The target was the bacterial endoribonuclease YbeY.

Target sequence: MSNTCVINYSVPVSLNFDTELFVNYLCTSLTITNSFFEFTFVSVPAICDMHRVQLNDASETDIITFNLTEAPLSTLSGLIGDIYICPDIANHHARELNHSLDIEIQTLITHGILHILGYDDQNVADKKLMFAKQDHLVANYQ

Starting minibinder: MREITVELELSIPGADPIEAYREGKARAEREFEEEARRLGLRIVVFIPPDSLKKVVVDGEPHVVLTFDNLMVEPR

Here is the predicted structure of the unmutated complex.
């Protein structure tokens, strides 16, 4: 049972890694099967408007994740995720953190998939667990 | 950019939620493209469905998709 990944570009982004290959690596590492992930790169105005309209939140964000999975959160199969990433905001953060846009986009892709798996960044303990997992997965891909 | 409320519900035959989502989204995009064009707009972001449910229609499995909004801008 295979996974499917679709990448859409509403805005251009120049990356030096294969996004689909990275998503496949994540799925293998996380034992995800029979799942569908769609990633769309969008402009700053688009992601801010989406954040306001869909999540009733006016704050700026570099990623929005929609978990469309019907199955219980404890499964690693049959996941459906629709993920929006703003590369301009990601680039700004990459510069602040003194690492490449590639690393930042890989981190955001990982973040989105982990959210679909049920990881949470609402409190300090959960956030620490999630970010440790993110950092591990991104580092292992390098 | 502005939002248009559309309130579309699609019932897709088949038991596979992934195939139904891909087909339903493609149908919704095609359907709203004509409306957007009529209004002098283009679709920038297609907002995913709020819900995806497995149901049975006339003894056959279906997946129901609900779409509420489009993000559009002038052409």
């Amino acid at each position: 049972m295979s996974n499917t990944c679709v990448i859409n570009y509403s805005v251009p982004v120049s990356l030096n890694f294969d996004t689909e290959l990275f998503v496949n690596y994540l799925c293998t590492s996380l034992t995800i099967t029979n799942s569908f992930f769609e990633f769309t790169f969008v402009s700053v105005p688009a992601i801010c408007d989406m954040h306001r309209v869909q999540l009733n939140d006016a704050s700026e964000t570099d990623i929005i994740t929609f978990n469309l999975t019907e199955a219980p959160l404890s499964t690693l199969s049959g996941l459906i995720g629709d993920i929006y990433i703003c590369p301009d905001i990601a680039n700004h953060h990459a510069r602040e953190l003194n690492h490449s846009l590639d690393i930042e986009i890989q981190t955001l892709i990982t973040h989105g998939i982990l959210h679909i798996l049920g990881y949470d960044d609402q409190n300090v303990a959960d956030k620490k667990l999630m970010f440790a997992k993110q950092d591990h997965l991104v580092a292992n891909y390098q | 950019m502005r939002e248009i409320t559309v309130e579309l519900e699609l019932s897709i035959p088949g038991a596979d939620p992934i195939e139904a989502y891909r087909e339903g989204k493609a149908r919704a995009e095609r359907e709203f493209e004509e409306e957007a064009r009529r209004l002098g707009l283009r679709i920038v972001v297609f907002i995913p469905p709020d819900s995806l449910k497995k149901v049975v229609v006339d003894g056959e499995p279906h997946v129901v998709l609900t779409f509420d909004n489009l993000m559009v801008e002038p052409r």

Every structure and outcome here was computed, and none rests on a binding measurement.

## Round 1

We began with P17H/Y21I/K54Y in the binder, and predicted affinity decreased. In helix 1, Y21 had lain against target F36, L68 and I80 and hydrogen-bonded to D82, while P17 only grazed I80. K54, in strand 3, had met target E70. Isoleucine cannot make tyrosine's hydrogen bond, which may have mattered, but the variant could not be placed reliably on the target. The starting design remained the incumbent, our best so far.

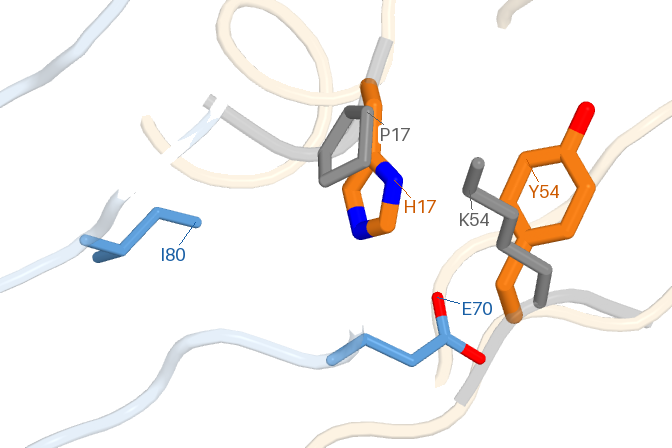
Binder K54Y and P17H laid onto the earlier design's pose near target E70 and I80, with old side chains gray, new ones orange and target residues blue. Only one of the repeated predictions is pictured each time, with dashes for its possible hydrogen bonds; the discussion ignores those that don't recur across predictions.

## Round 2

V45G/P48W brought a large decrease in predicted affinity. Binder V45, in strand 2, had rested on target M50 and Y84, and P48, in the following loop, on F66 and D82. No dependable pose emerged. Glycine plausibly left a gap and tryptophan may have crowded the surface, though their effects could not be separated.

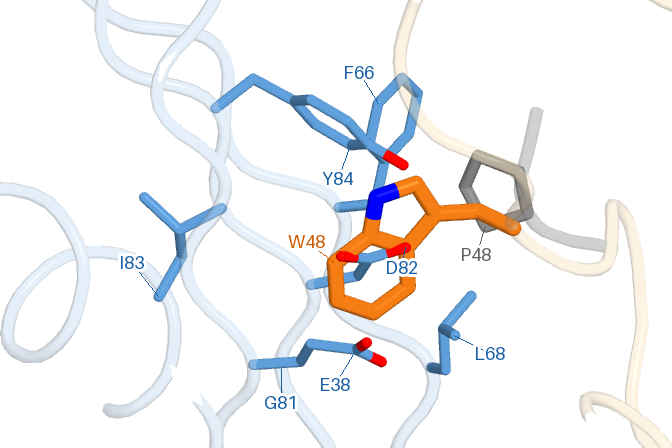
Binder P48W laid onto the earlier design's pose, among target F66, D82 and Y84.

## Round 3

With L10E/V45R, predicted affinity fell. Binder L10, in strand 1, had made no lasting contact with the target, whereas V45 had supplied a compact nonpolar group beside target M50 and Y84. A long, charged arginine may have suited that spot poorly, but the pose was too uncertain to tell.

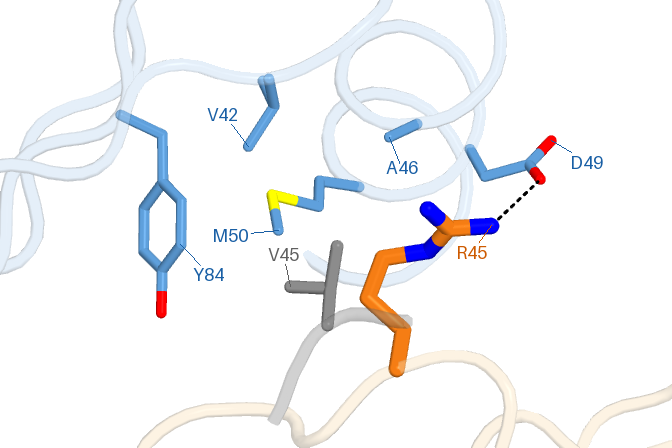
Binder V45R near target D49, M50 and Y84.

## Round 4

I18V/N69R left predicted affinity essentially unchanged. In helix 1, valine kept the isoleucine's contacts with target S35, F36 and I80 and added G78. In strand 4, arginine turned a faint touch on target Q54 into a hydrogen bond. Meanwhile, binder Y21 lost its hydrogen bond to target D82, so gains and losses may have cancelled. We kept the incumbent.

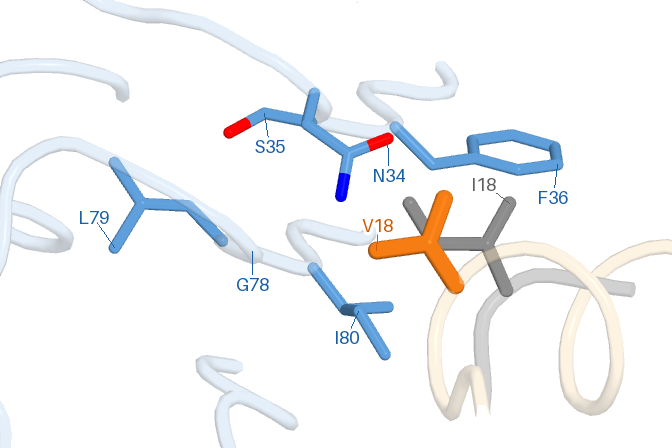
Binder I18V beside target S35, F36, G78 and I80.

## Round 5

After F46K/L52M, predicted affinity stayed about level. Binder position 46, in strand 2, hydrogen-bonded to target Y84 through the backbone, which lysine could do as well as phenylalanine. In the loop, M52 settled against target I80, which leucine had only brushed. Binder Y21 gained a hydrogen bond to target E38, but binder I47 left target Q54. Neither substitution was carried forward.

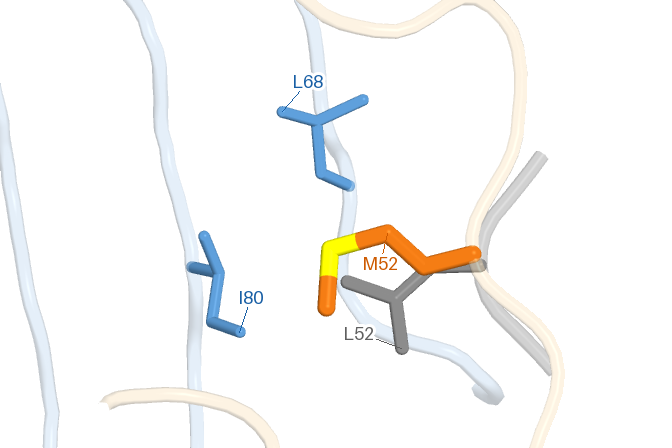
Binder L52M near target L68 and I80.

## Round 6

The combination I18A/R22M/V45R lowered predicted affinity. Binder I18 had covered target S35, F36 and I80, and R22, a helical turn away, had leaned on F36. Alanine offers much less nonpolar surface than isoleucine, and V45R had now appeared in another weaker variant. Either could have contributed, but the binding arrangement was again unresolved.

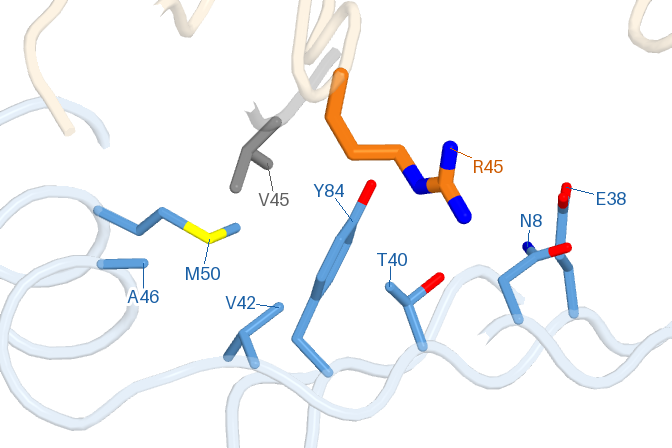
Binder V45R laid onto the earlier design's pose, near target A46, M50 and Y84.

## Round 7

Next came D68R, and predicted affinity increased greatly. The binder's aspartate, in strand 4, had had no steady partner, and the arginine merely skimmed target V53.

The larger changes lay elsewhere. Binder Y21 now pressed against target D82, binder I47 against F66, and binder L70 against V53. Binder M1, E3 and V45 gave up contacts with target A46, V53 and Y84, respectively. This suggested that the binder had reseated itself. Replacing a negative charge with a positive one may have helped near a face bearing target D49 and D82, although no direct salt bridge explained the gain. This variant became the incumbent.

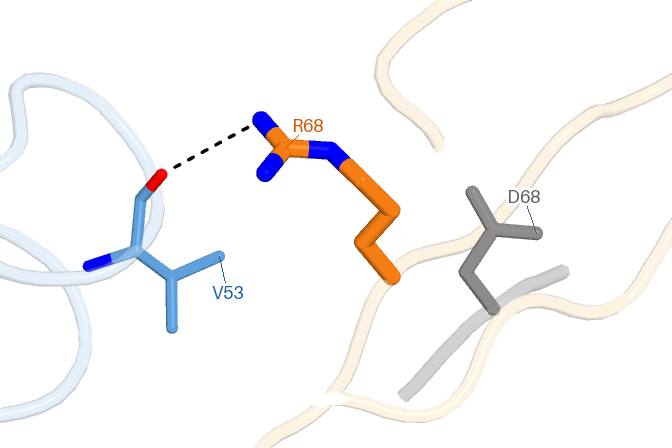
Binder D68R beside target V53.

## Round 8

R22M/V45A/K54E cut predicted affinity sharply. At binder position 22, methionine still lay on target F36. At 45, alanine scarcely reached target A46 and M50, where valine had fitted closely. At 54, lysine's salt bridge to target E70 disappeared, and the glutamate hydrogen-bonded to target S74 instead. The lost packing and the reversed charge were both reasonable suspects.

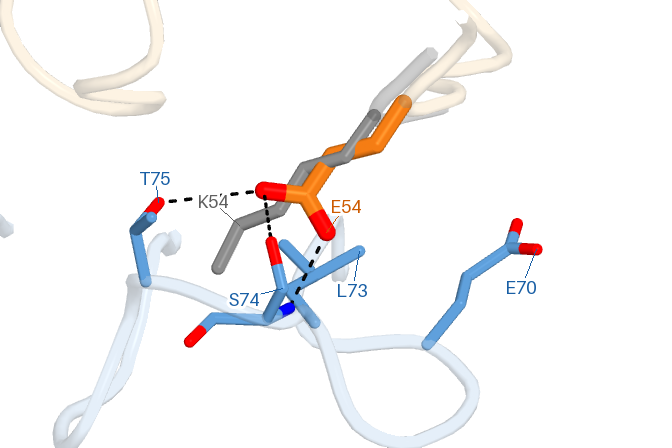
Binder K54E near target E70 and S74.

## Round 9

Trying D50R alone produced no appreciable change in predicted affinity. In this binder loop, aspartate had lightly touched target L68, and arginine added only a glancing contact with target Q54. A positive charge here was evidently not enough by itself, and the incumbent stood.

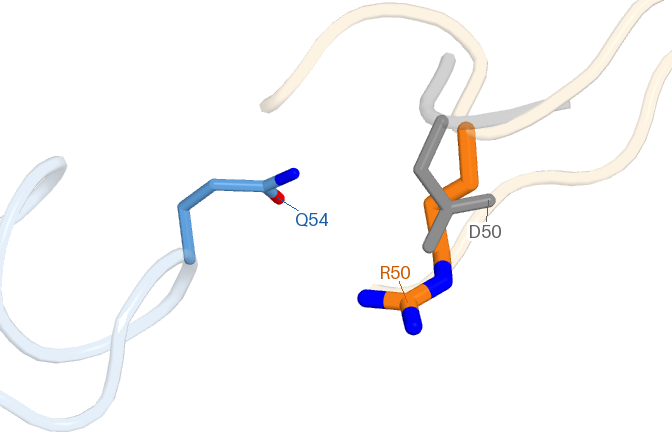
Binder D50R beside target Q54.

## Round 10

For Y21W/V44E/P49S, predicted affinity went down. Tryptophan covered the same target residues as binder Y21 but lacked its hydrogen bond to D82. In strand 2, binder V44 had rested on target D49, so glutamate brought like charges together. In the loop, serine made only slight contact with target F66 and L68, whereas proline had sat firmly on L68. A new hydrogen bond from binder R68 to target Q54 apparently did not compensate.

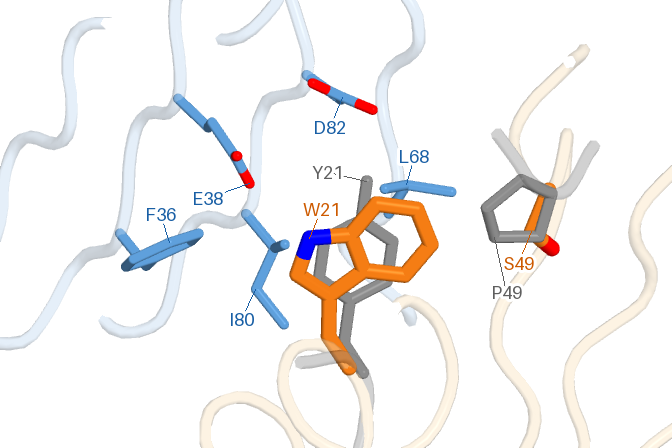
Binder Y21W and P49S near target F36, L68, I80 and D82.

## Round 11

P17L/P48K/S51Q led to a steep drop in predicted affinity. Leucine at binder position 17 stayed as marginal to target I80 as proline had been, and glutamine at 51 lost serine's faint contact with target L68. Binder P48 had nestled against target F66, D82 and Y84, while lysine retained only D82.

Binder I47 also came away from target M50 and F66, and binder Y21 stopped packing against D82. The compact proline may have been both covering the aromatic rings and positioning its neighbors.

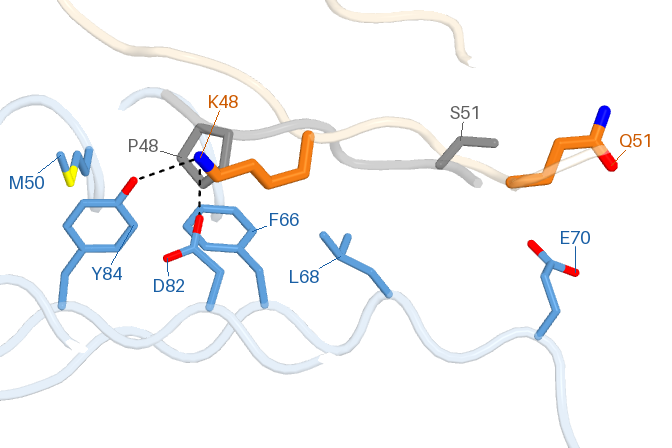
Binder P48K and S51Q near target F66, L68, D82 and Y84.

## Round 12

When we tested Y21Q/R22K/L70N, predicted affinity decreased markedly. Glutamine at binder position 21 kept target F36 and I80 but lost L68 and D82, including the hydrogen bond. Lysine at 22 still leaned on target F36. In strand 4, asparagine preserved the leucine's contact with target V53 and added hydrogen bonds to D49 and R52, while binder P17 moved closer to target I80. Exposed hydrogen bonds compete with water, so the new ones may have been poor payment for the tyrosine ring.

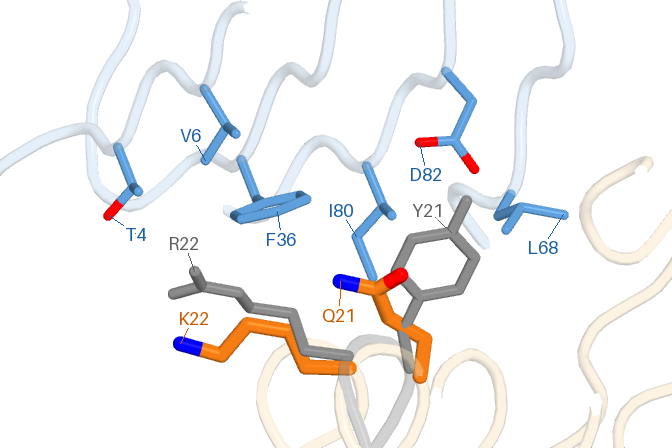
Binder Y21Q and R22K near target F36, L68, I80 and D82.

## Round 13

The single substitution P49L reduced predicted affinity. The binder's proline had lain on target L68, but leucine found no lasting contact. Binder P48 also lost its packing on target Y84, and binder Y21 its packing on D82. Since leucine is amply hydrophobic, the likelier loss was proline's restraint on the loop. That fitted the weaker contact made by serine here in round 10.

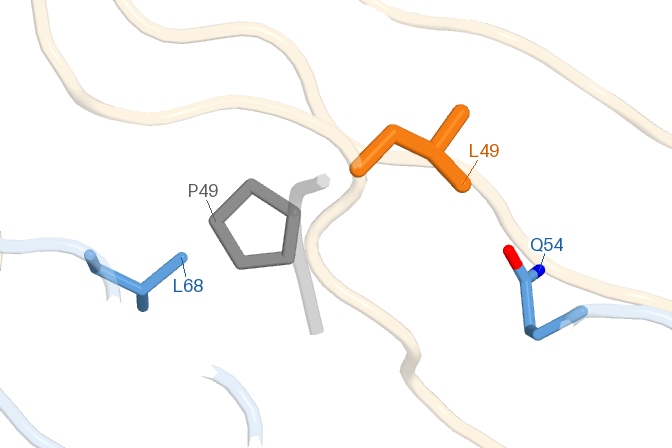
Binder P49L near target Q54 and L68.

## Round 14

With P17A/Y21M/R22F, all in helix 1, predicted affinity fell a long way. Alanine at 17 still only grazed target I80, and phenylalanine at 22 kept the contact with target F36. Methionine at 21 reached target F36 and L68 but neither I80 nor D82, and binder I18 slipped off target S35. Every replacement of Y21 had now accompanied a decrease, which suggested that both ring and hydroxyl mattered, although none was tested alone.

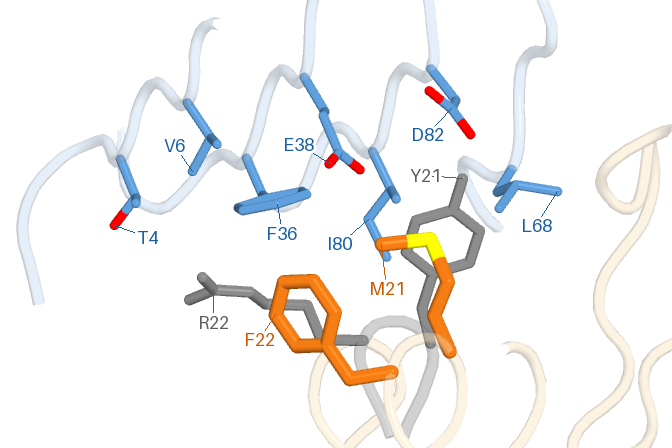
Binder Y21M and R22F near target F36, L68, I80 and D82.

## Round 15

D50R/S51N/N69D raised predicted affinity. Where the binder's aspartate had only brushed target L68, R50 now lay along target Q54 and hydrogen-bonded to its backbone. N51 remained as peripheral to target L68 as serine, and position 69 had no steady partner before or after.

Because D50R alone had made no difference, its companions may have helped arrange the loop for the arginine. The contacts did not show how. All three substitutions entered the new incumbent.

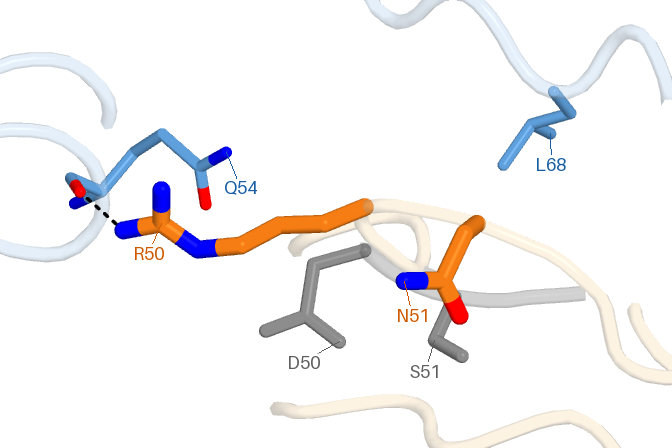
Binder D50R and S51N near target Q54 and L68.

## Round 16

P17V/I47P/R50E decreased predicted affinity heavily. Valine at binder position 17 barely reached target E70 and I80. Binder I47 had spanned target M50, V53 and F66, but proline only brushed Q54, and it may also have distorted strand 2. Glutamate at 50 lost the arginine's hold on target Q54.

Binder M1 and E3 picked up packing contacts, but E3 lost a salt bridge to target R52, and binder Y21 and L70 loosened from target D82 and D49. The disturbance appeared to extend across the interface.

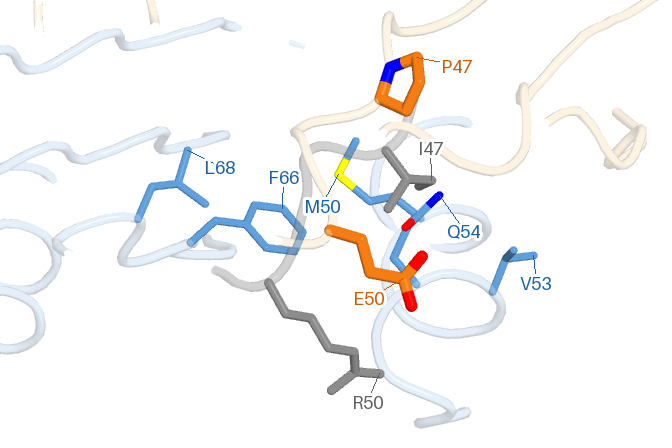
Binder I47P and R50E near target M50, V53, Q54 and F66.

## Round 17

Following E3W/K25A/R50Q, predicted affinity was much lower. Binder E3, in strand 1, had formed a salt bridge with target R52. Binder K25, in helix 1, had bridged target E38 and D82, and R50 had engaged target Q54. Neutral replacements could not sustain those salt bridges, a plausible cost, but no trustworthy pose was available to apportion it.

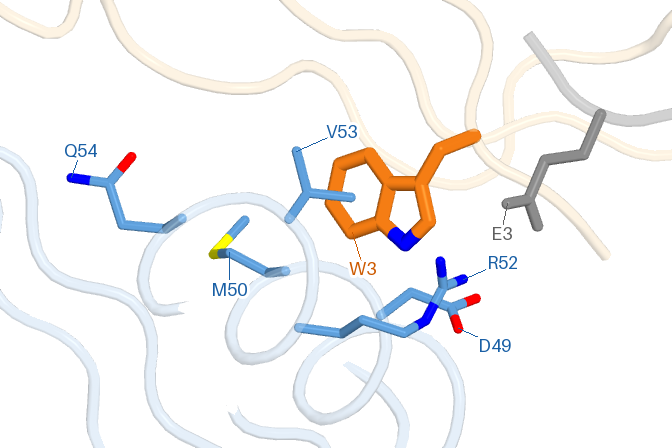
Binder E3W laid onto the earlier design's pose, near target D49, R52 and V53.

## Round 18

E9R on its own caused a large fall in predicted affinity. Neither side chain at this binder position in strand 1 made steady contact with the target. Even so, binder E3 lost its salt bridge to target R52, and binder Y21 and I47 lost packing on target D82 and M50. The effect seemed indirect, and the contacts did not reveal its origin. Swapping an acid for arginine was clearly no general recipe.

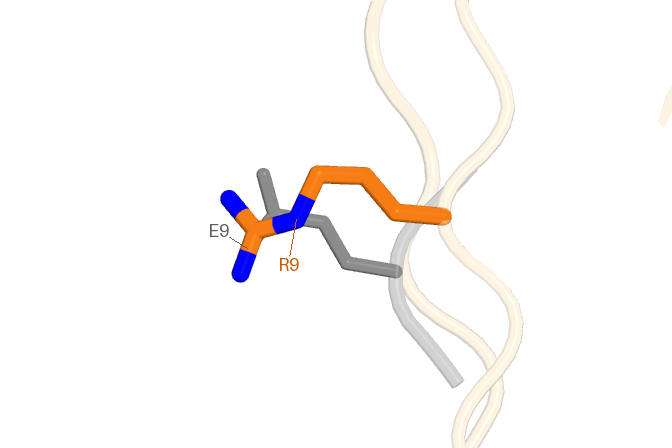
Binder E9R, with no target residue close enough to be drawn.

## Round 19

With T5V/R42S, predicted affinity increased. In strand 1, the binder's threonine had had no steady partner, and valine just reached target V53. Position 42, in strand 2, made no lasting contact as either arginine or serine. Valine suits a strand and a nonpolar neighbor, but so light a touch hardly explained the gain. Both substitutions were kept.

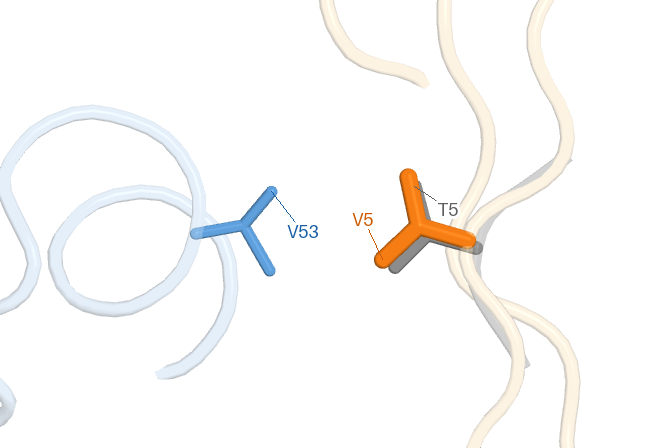
Binder T5V beside target V53.

## What the predictions favored

That last incumbent was the best design overall. It carried T5V/R42S/D50R/S51N/D68R/N69D, and its predicted affinity was far above that of the start.

Final minibinder: MREIVVELELSIPGADPIEAYREGKARAEREFEEEARRLGLSIVVFIPPRNLKKVVVDGEPHVVLTFRDLMVEPR

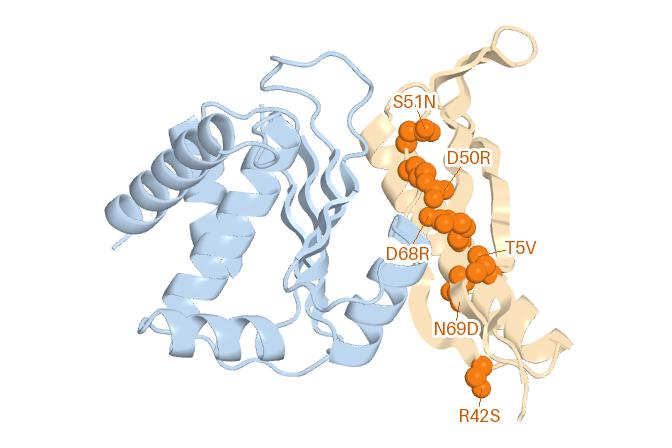
The whole final complex, with the target pale blue, the binder pale orange and side chains that differ from the start as orange spheres.

The predictions favored close nonpolar packing across the target's surface. In binder helix 1, I18 and Y21 covered target F36 and I80, with the tyrosine also hydrogen-bonding to D82. Valine could make similar contacts at 18, and varied long side chains at 22 still reached F36. Binder V45, I47 and L70 supplied branched, hydrophobic side chains around target M50, V53 and F66, while prolines at 48 and 49 fitted target F66, Y84 and L68.

Around that packing, the favored charges were complementary: binder K25 with target E38 and D82, binder K54 with target E70, and binder E3 with target R52. Arginine at binder position 68 gave the clearest single gain and finally hydrogen-bonded to target Q54. Binder R50 also lay on Q54, but accompanied a gain only together with N51 and D69.

The predictions argued against replacing binder Y21 or the two loop prolines, shrinking or charging V45, putting proline at 47, setting acids opposite target D49 or E70, and removing the salt bridges. Most of those warnings came from combined substitutions. Only P49L and E9R were unfavorable when tested alone, and E9R showed that even a position off the interface could matter.